# A nanobody against ribosomal protein uL24

The surface this nanobody covered was a patch of β-strands and neighboring loops on large ribosomal subunit protein uL24, from an unclassified Candidatus Sumerlaeota bacterium. It offered hydrophobic side chains, exposed backbone and a rim of polar and charged groups. Structures and the effect of each mutation were inferred computationally, and nothing was measured.

Target sequence, possibly a single domain: MASRIRKGDLVYVASGDDKGVTGRVLTVLPREGKAIVEKVNMVTKHRRARGRGQVGGMVTQEAPIHLSKLALVDPKTSQPVRIRWEIRPDGTKARLSKKSGATI

Starting nanobody, 117 residues: QVQLQESGGGLVQAGGSLRLSCKASGITLSRYTVTWYRQAPGKERELVALILNTGVTDTVDSVKGRFTISRDNVQNTVYLEMNNLKPEDTAVYYCNARSFREMEQYWGQGTQVTVSS

In silico complex, binder last:
């Protein structure tokens, strides 16, 4: 169950309204093909008042973004990166930079 | 014309502190990912710390707890606060600014940090 984008990755938005914005992946939503990325795809939601005398308000939070809009940043070089897969002896998949061969 | 100017390097004894600055002209650093690299003699250049255009920061394990990256948007300057310096931190430190929107980058000229034992 290896994914191109994982929790903790550095990414940038490669297309769409948020193009160029960078962030860290907070979580991946594999069934939806999306991720939540810190400070990326910020939306404002209206919070309702929770009882008599409480004031509702506006809350800004990260909305899920399609994985297809995200690209990896190599955390060791801060460069854009494309990956290839290598299967480790323990059966897990390693992500390697296509350009340098280095483990991401 | 875009320029990145590093400053704040010098000679310091082990255990000491320095603050490096990367001041930019011609670009607004808050729109860029700004990265400090270092290169010691005979070694490859390595990433030390970065600050994303969103303000998220990261540092490599070898300097965690000792180095802190920050940005001052008013001064258009990114800082690297270096504490508890070790001889192994001796290197030329470079500032890099990369835009993932325009796919462009700029380099400073570097500032020497020398840590004596």

Numbering runs sequentially along each chain and follows no antibody scheme. In the starting model, the binder's CDR2 lay along target residues G20 to R24, its CDR3 reached Y12, V73 and P80, and its framework residues Y37 and L47 met the target's K76–S78 loop. Each step made one mutation in the baseline, meaning the best design up to that point.

## 1. L50Y

Predicted binding of the L50Y variant showed a large loss relative to the baseline. Binder L50, in CDR2, had rested against target L10. With tyrosine there, the model could not place the nanobody reliably, so there were no new contacts to interpret. The long, rigid side chain may have needed more room than this spot offered. Leucine stayed.

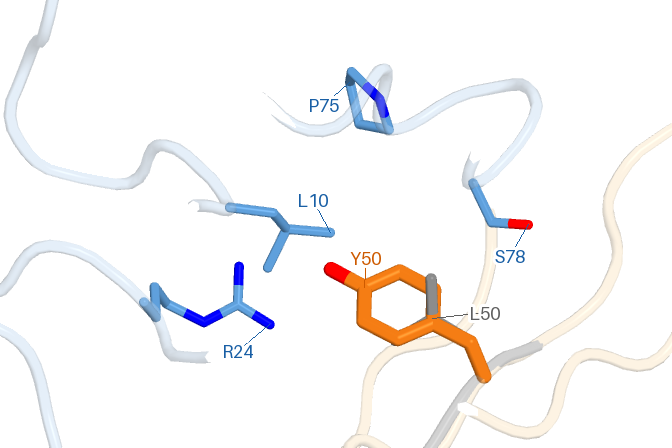
L50Y overlaid on the earlier pose near target L10, R24, P75 and S78, with the old side chain gray, the new one orange and target residues blue. Dashes in these pictures mark polar contacts in a single prediction; a bond that most other predictions lack is treated as absent in the text.

## 2. F100L

With F100L in CDR3, the nanobody was predicted to bind far more loosely. The phenylalanine ring had nestled among target Y12, T22, V73 and P80, a largely nonpolar cluster, whereas the leucine variant had no dependable docking arrangement. Leucine is hydrophobic but lacks a broad, flat face, which suggested that shape mattered here as well as hydrophobicity. The mutation was dropped.

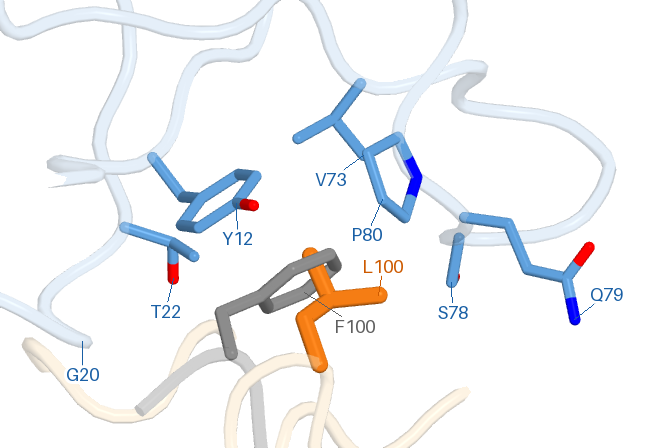
F100L among target Y12, G20, T22, V73 and P80.

## 3. F100V

Following F100V, the binder was expected to hold the target much less tightly than the baseline, and its position became uncertain. Valine is shorter than leucine and branches close to the backbone. It probably could not span the space from target Y12 and T22 to V73 and P80 as the ring had. Phenylalanine was retained.

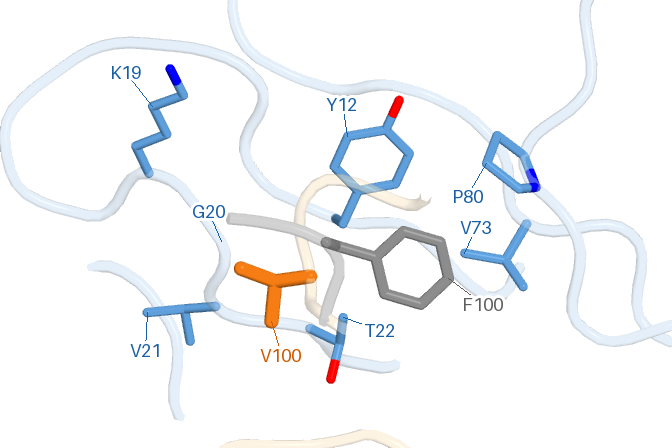
F100V overlaid on the earlier pose, with target Y12, T22, V73 and P80.

## 4. F100Y

For the F100Y variant, the result was a large loss in computed binding. Tyrosine kept the ring that had met target Y12, V73 and P80 and added only a hydroxyl, yet no trustworthy complex emerged. That hydroxyl may have been crowded, or buried without a hydrogen-bond partner. An aromatic ring alone was evidently not enough, and the baseline stood.

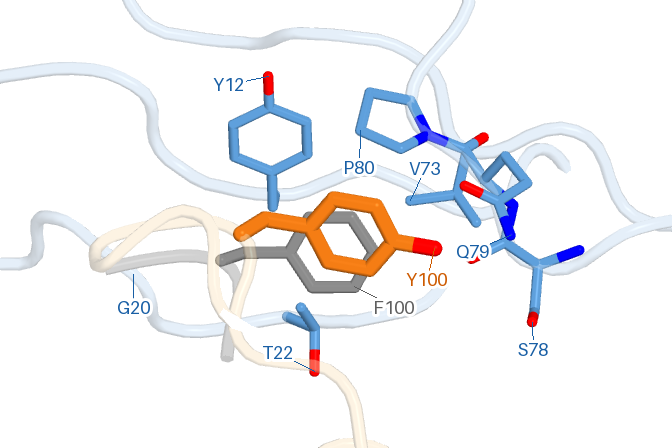
F100Y overlaid on the earlier pose beside target Y12, T22, V73 and P80.

## 5. L52G

As for L52G in CDR2, the prediction was much looser binding. Binder L52 had lain over target T22 and G23, where the glycine leaves the strand open to a nonpolar side chain. The variant had no well-defined placement. Removing the leucine side chain presumably took away a close fit, and may also have made CDR2 more flexible. The mutation was discarded.

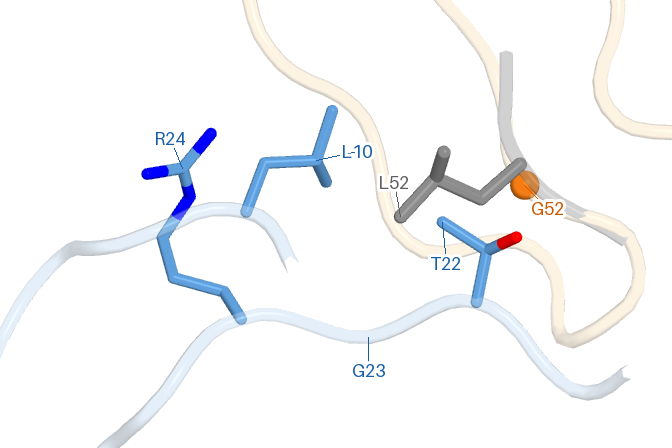
L52G next to target L10, T22, G23 and R24.

## 6. F100D

After F100D, predicted binding was far weaker than the baseline's. The model found no convincing complex to replace the one in which the ring sat among target Y12, T22, V73 and P80. Aspartate is small and charged, and shedding its water among such neighbors would probably be costly. Like the other replacements, it lacked phenylalanine's particular size and nonpolar surface. F100 remained.

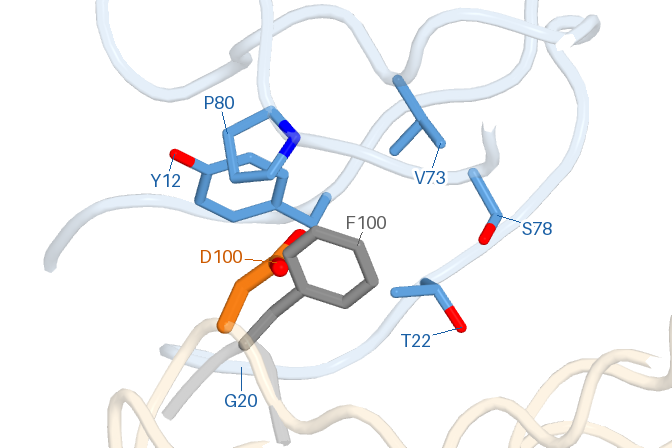
F100D overlaid on the earlier pose, with target Y12, T22, V73 and P80.

## 7. T57S

The T57S variant showed a large loss in modelled binding. Binder T57, in CDR2, had only grazed target R24, yet removing its methyl group left the docking unresolved. So faint a contact did not explain the result. Threonine favors strand conformations and might have been supporting its neighbors, but that was conjecture. The baseline was unchanged.

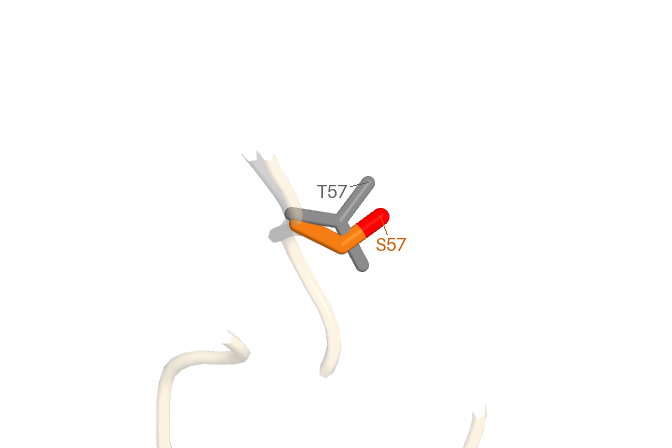
T57S overlaid on the earlier pose, with no target residue near enough to be drawn.

## 8. V56A

With V56A, also in CDR2, the nanobody was predicted to bind much more loosely. The valine had leaned against target E38, and the alanine variant could not be positioned with any certainty. Even a charged residue has methylene groups that a nonpolar neighbor can cover, and alanine may have been too short to reach them. Valine was kept.

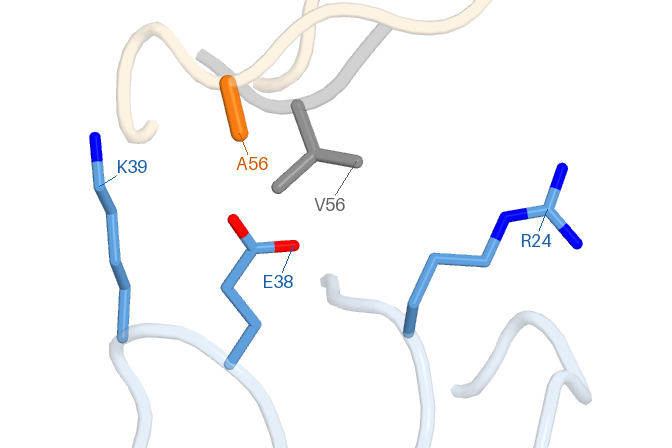
V56A near target R24, E38 and K39.

## 9. N53Y

Following N53Y, the expected hold on the target was far weaker. Binder N53, in CDR2, had hydrogen-bonded to the backbone of target G20 and T22, with further bonds to T22 that included one from its own backbone. The tyrosine variant yielded no reliable arrangement. A compact amide can both donate and accept hydrogen bonds close to a strand, a geometry that a bulky phenol probably could not match. Asparagine stayed.

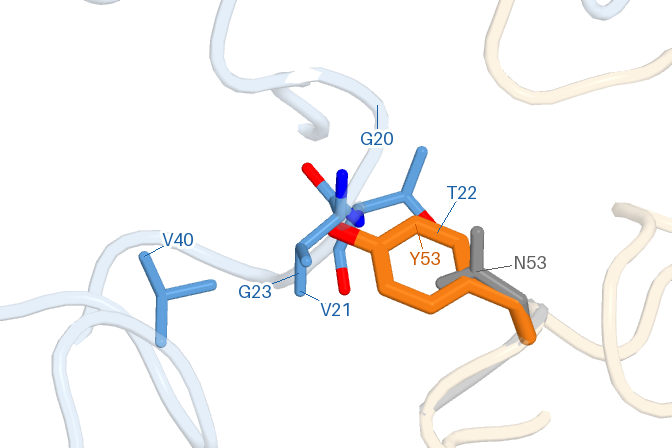
N53Y overlaid on the earlier pose along target G20, V21, T22 and G23.

## 10. L50H

Predicted binding of the L50H variant showed a large gain over the baseline, which it replaced. Where leucine had rested against target L10, histidine only brushed L10, R24 and S78.

The interface shifted elsewhere. Binder V56 gained contact with target K39, F100 with G20, and M103 with Y12. Meanwhile, binder T35 lost its packing against target S78, Y37 lost its hydrogen bond to S78, and L47 drew away from T77. Histidine's own light contacts did not account for the gain. Its polar ring, smaller than tyrosine's, may have suited this mixed neighborhood and let the nanobody settle differently.

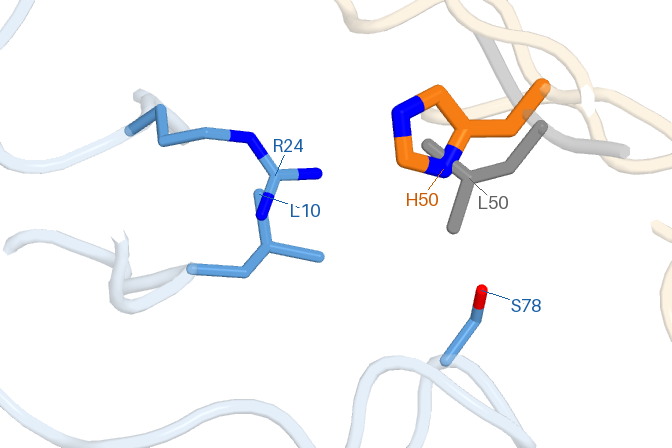
L50H beside target L10, R24 and S78.

## 11. L52I

As for L52I, the nanobody was predicted to bind far more loosely than the new baseline. Binder L52 now lay against target L10 and T22, while its isomer gave no credible docked model. Isoleucine has the same volume but branches nearer the backbone. Together with the glycine result, this suggested that the site needed leucine's shape as well as its bulk. The mutation was not kept.

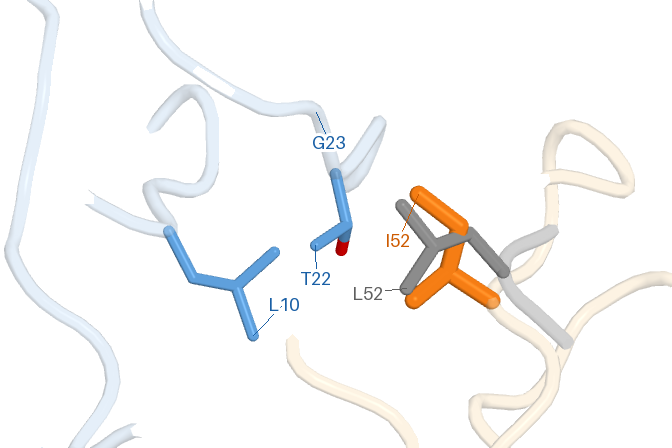
L52I next to target L10, T22 and G23.

## 12. T33V

After T33V in CDR1, the binder was expected to bind more tightly. Threonine had made only glancing contact with target T22, whereas valine sat firmly against it. The two side chains are nearly the same shape, with a methyl replacing a hydroxyl, so the gain plausibly came from a better nonpolar match to the methyl group of T22. V33 joined H50 in the baseline.

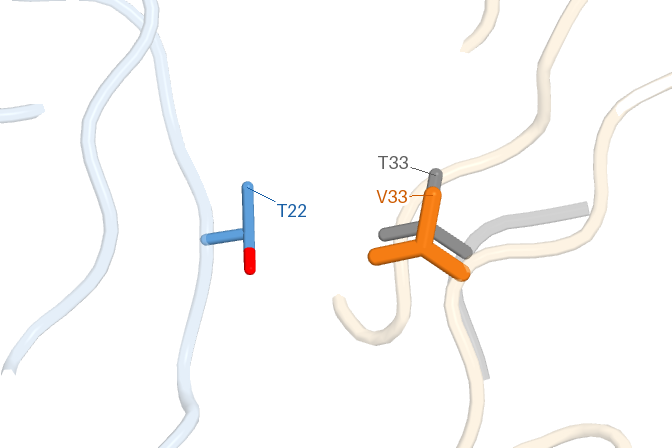
T33V beside target T22.

## 13. H50L

For H50L, which restored the original residue while keeping V33, the result was a large loss in computed binding. Both side chains touched target L10 and S78 only lightly. With leucine, binder L52 regained contact with target G23, and binder N53 and T54 recovered hydrogen bonds to T22, while V56 lost target K39.

These contacts did not readily explain the loss, and they showed that added hydrogen bonds need not mean a better design. The reversal did confirm the predicted preference for histidine in a second background, so H50 stayed.

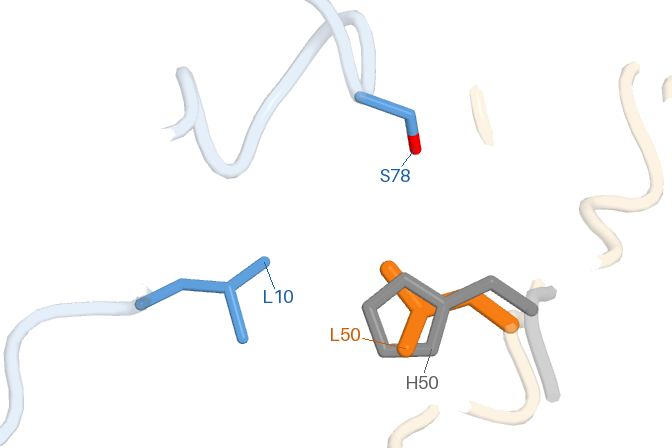
H50L near target L10 and S78.

## 14. L29V

With L29V in CDR1, the nanobody was predicted to bind about as well as the baseline. Neither leucine nor valine made lasting contact with the target. A modest hydrophobic swap away from the interface appeared to be tolerated, but it offered no advantage and was not carried forward.

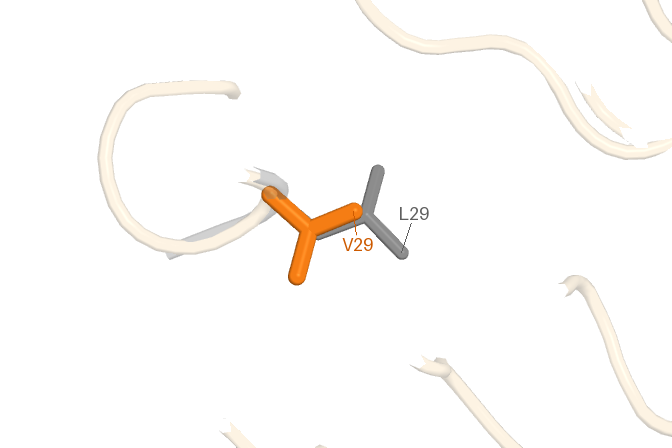
L29V, with no target residue close enough to appear.

## 15. E102T

Following E102T in CDR3, predicted binding was tighter than the baseline's. Neither glutamate nor threonine touched the target consistently, but binder Y37, N96 and R98 each gained a hydrogen bond to target Q79, with R98 giving up its packing against that residue.

The effect was therefore probably indirect. Removing the negative charge, or introducing a β-branched side chain, may have adjusted CDR3 so that polar groups could gather around the glutamine's amide. This step could not separate those explanations. The variant became the baseline.

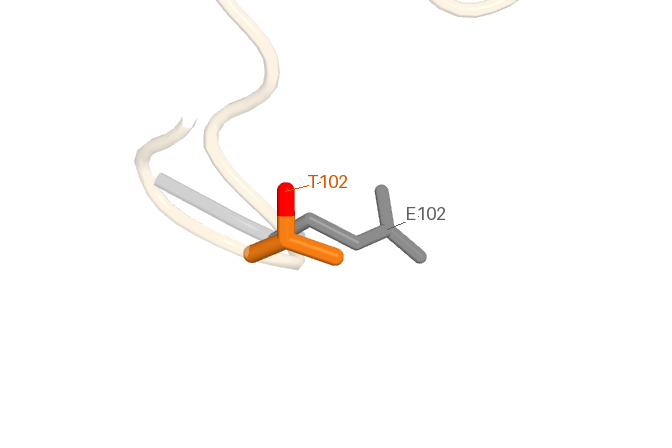
E102T, with no target residue within drawing range.

## 16. N53Y

Examined on this baseline, N53Y again gave a large loss in modelled binding. This time its contacts could be read. Asparagine had hydrogen-bonded to the backbone of target G20 and T22, whereas tyrosine bonded to the backbone of G20 and V21 and lay against both. Elsewhere, binder N96 lost its hydrogen bond to target Q79.

The added surface apparently did not compensate for the lost bonds, consistent with a preference for a compact amide along this strand. N53 was retained.

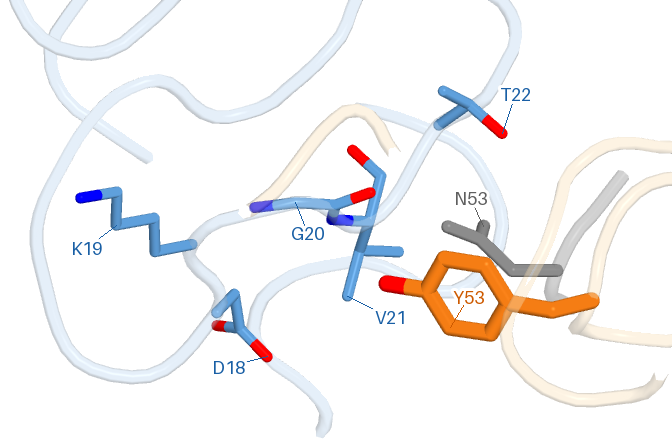
N53Y beside target K19, G20, V21 and T22.

## The resulting design

The best design overall was the step 15 variant, carrying T33V, L50H and E102T. It was predicted to bind far better than the starting nanobody, with a confidently modelled interface.

Final sequence: QVQLQESGGGLVQAGGSLRLSCKASGITLSRYVVTWYRQAPGKERELVAHILNTGVTDTVDSVKGRFTISRDNVQNTVYLEMNNLKPEDTAVYYCNARSFRTMEQYWGQGTQVTVSS

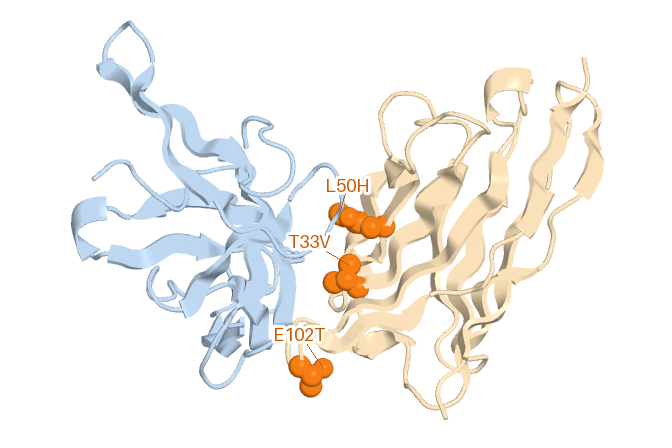
The whole final complex, with the target pale blue, the binder pale orange and side chains that differ from the start as orange spheres.

## What the predictions favored

The predictions favored closely fitted nonpolar side chains over the target's strands. Binder F100 lay among target Y12, G20, V73, Q79 and P80, and smaller, charged or hydroxyl-bearing replacements all fared much worse. Binder L52 covered target L10 and T22 and tolerated neither glycine nor isoleucine. Valine was preferred to threonine at binder position 33, against target T22, and to alanine at position 56, against E38 and K39.

Polar positions favored compact groups. Binder N53 engaged the backbone of target G20 and T22, and H50 ended up against target S78, hydrogen-bonded to it. Tyrosine was disfavored at both. Binder Y37, N96 and R98 bonded to target Q79 once threonine replaced glutamate at position 102. The salt bridge from binder D58 to target R24, and the contacts of binder Y37 and L47 with the target's K76–S78 loop, were present at both start and finish, although those residues were never varied.

Above all, the predictions argued against assuming that a conservative swap or a lightly contacting position was safe. F100Y, L52I and T57S all brought large predicted losses, while L50H and E102T helped with little or no direct contact when introduced.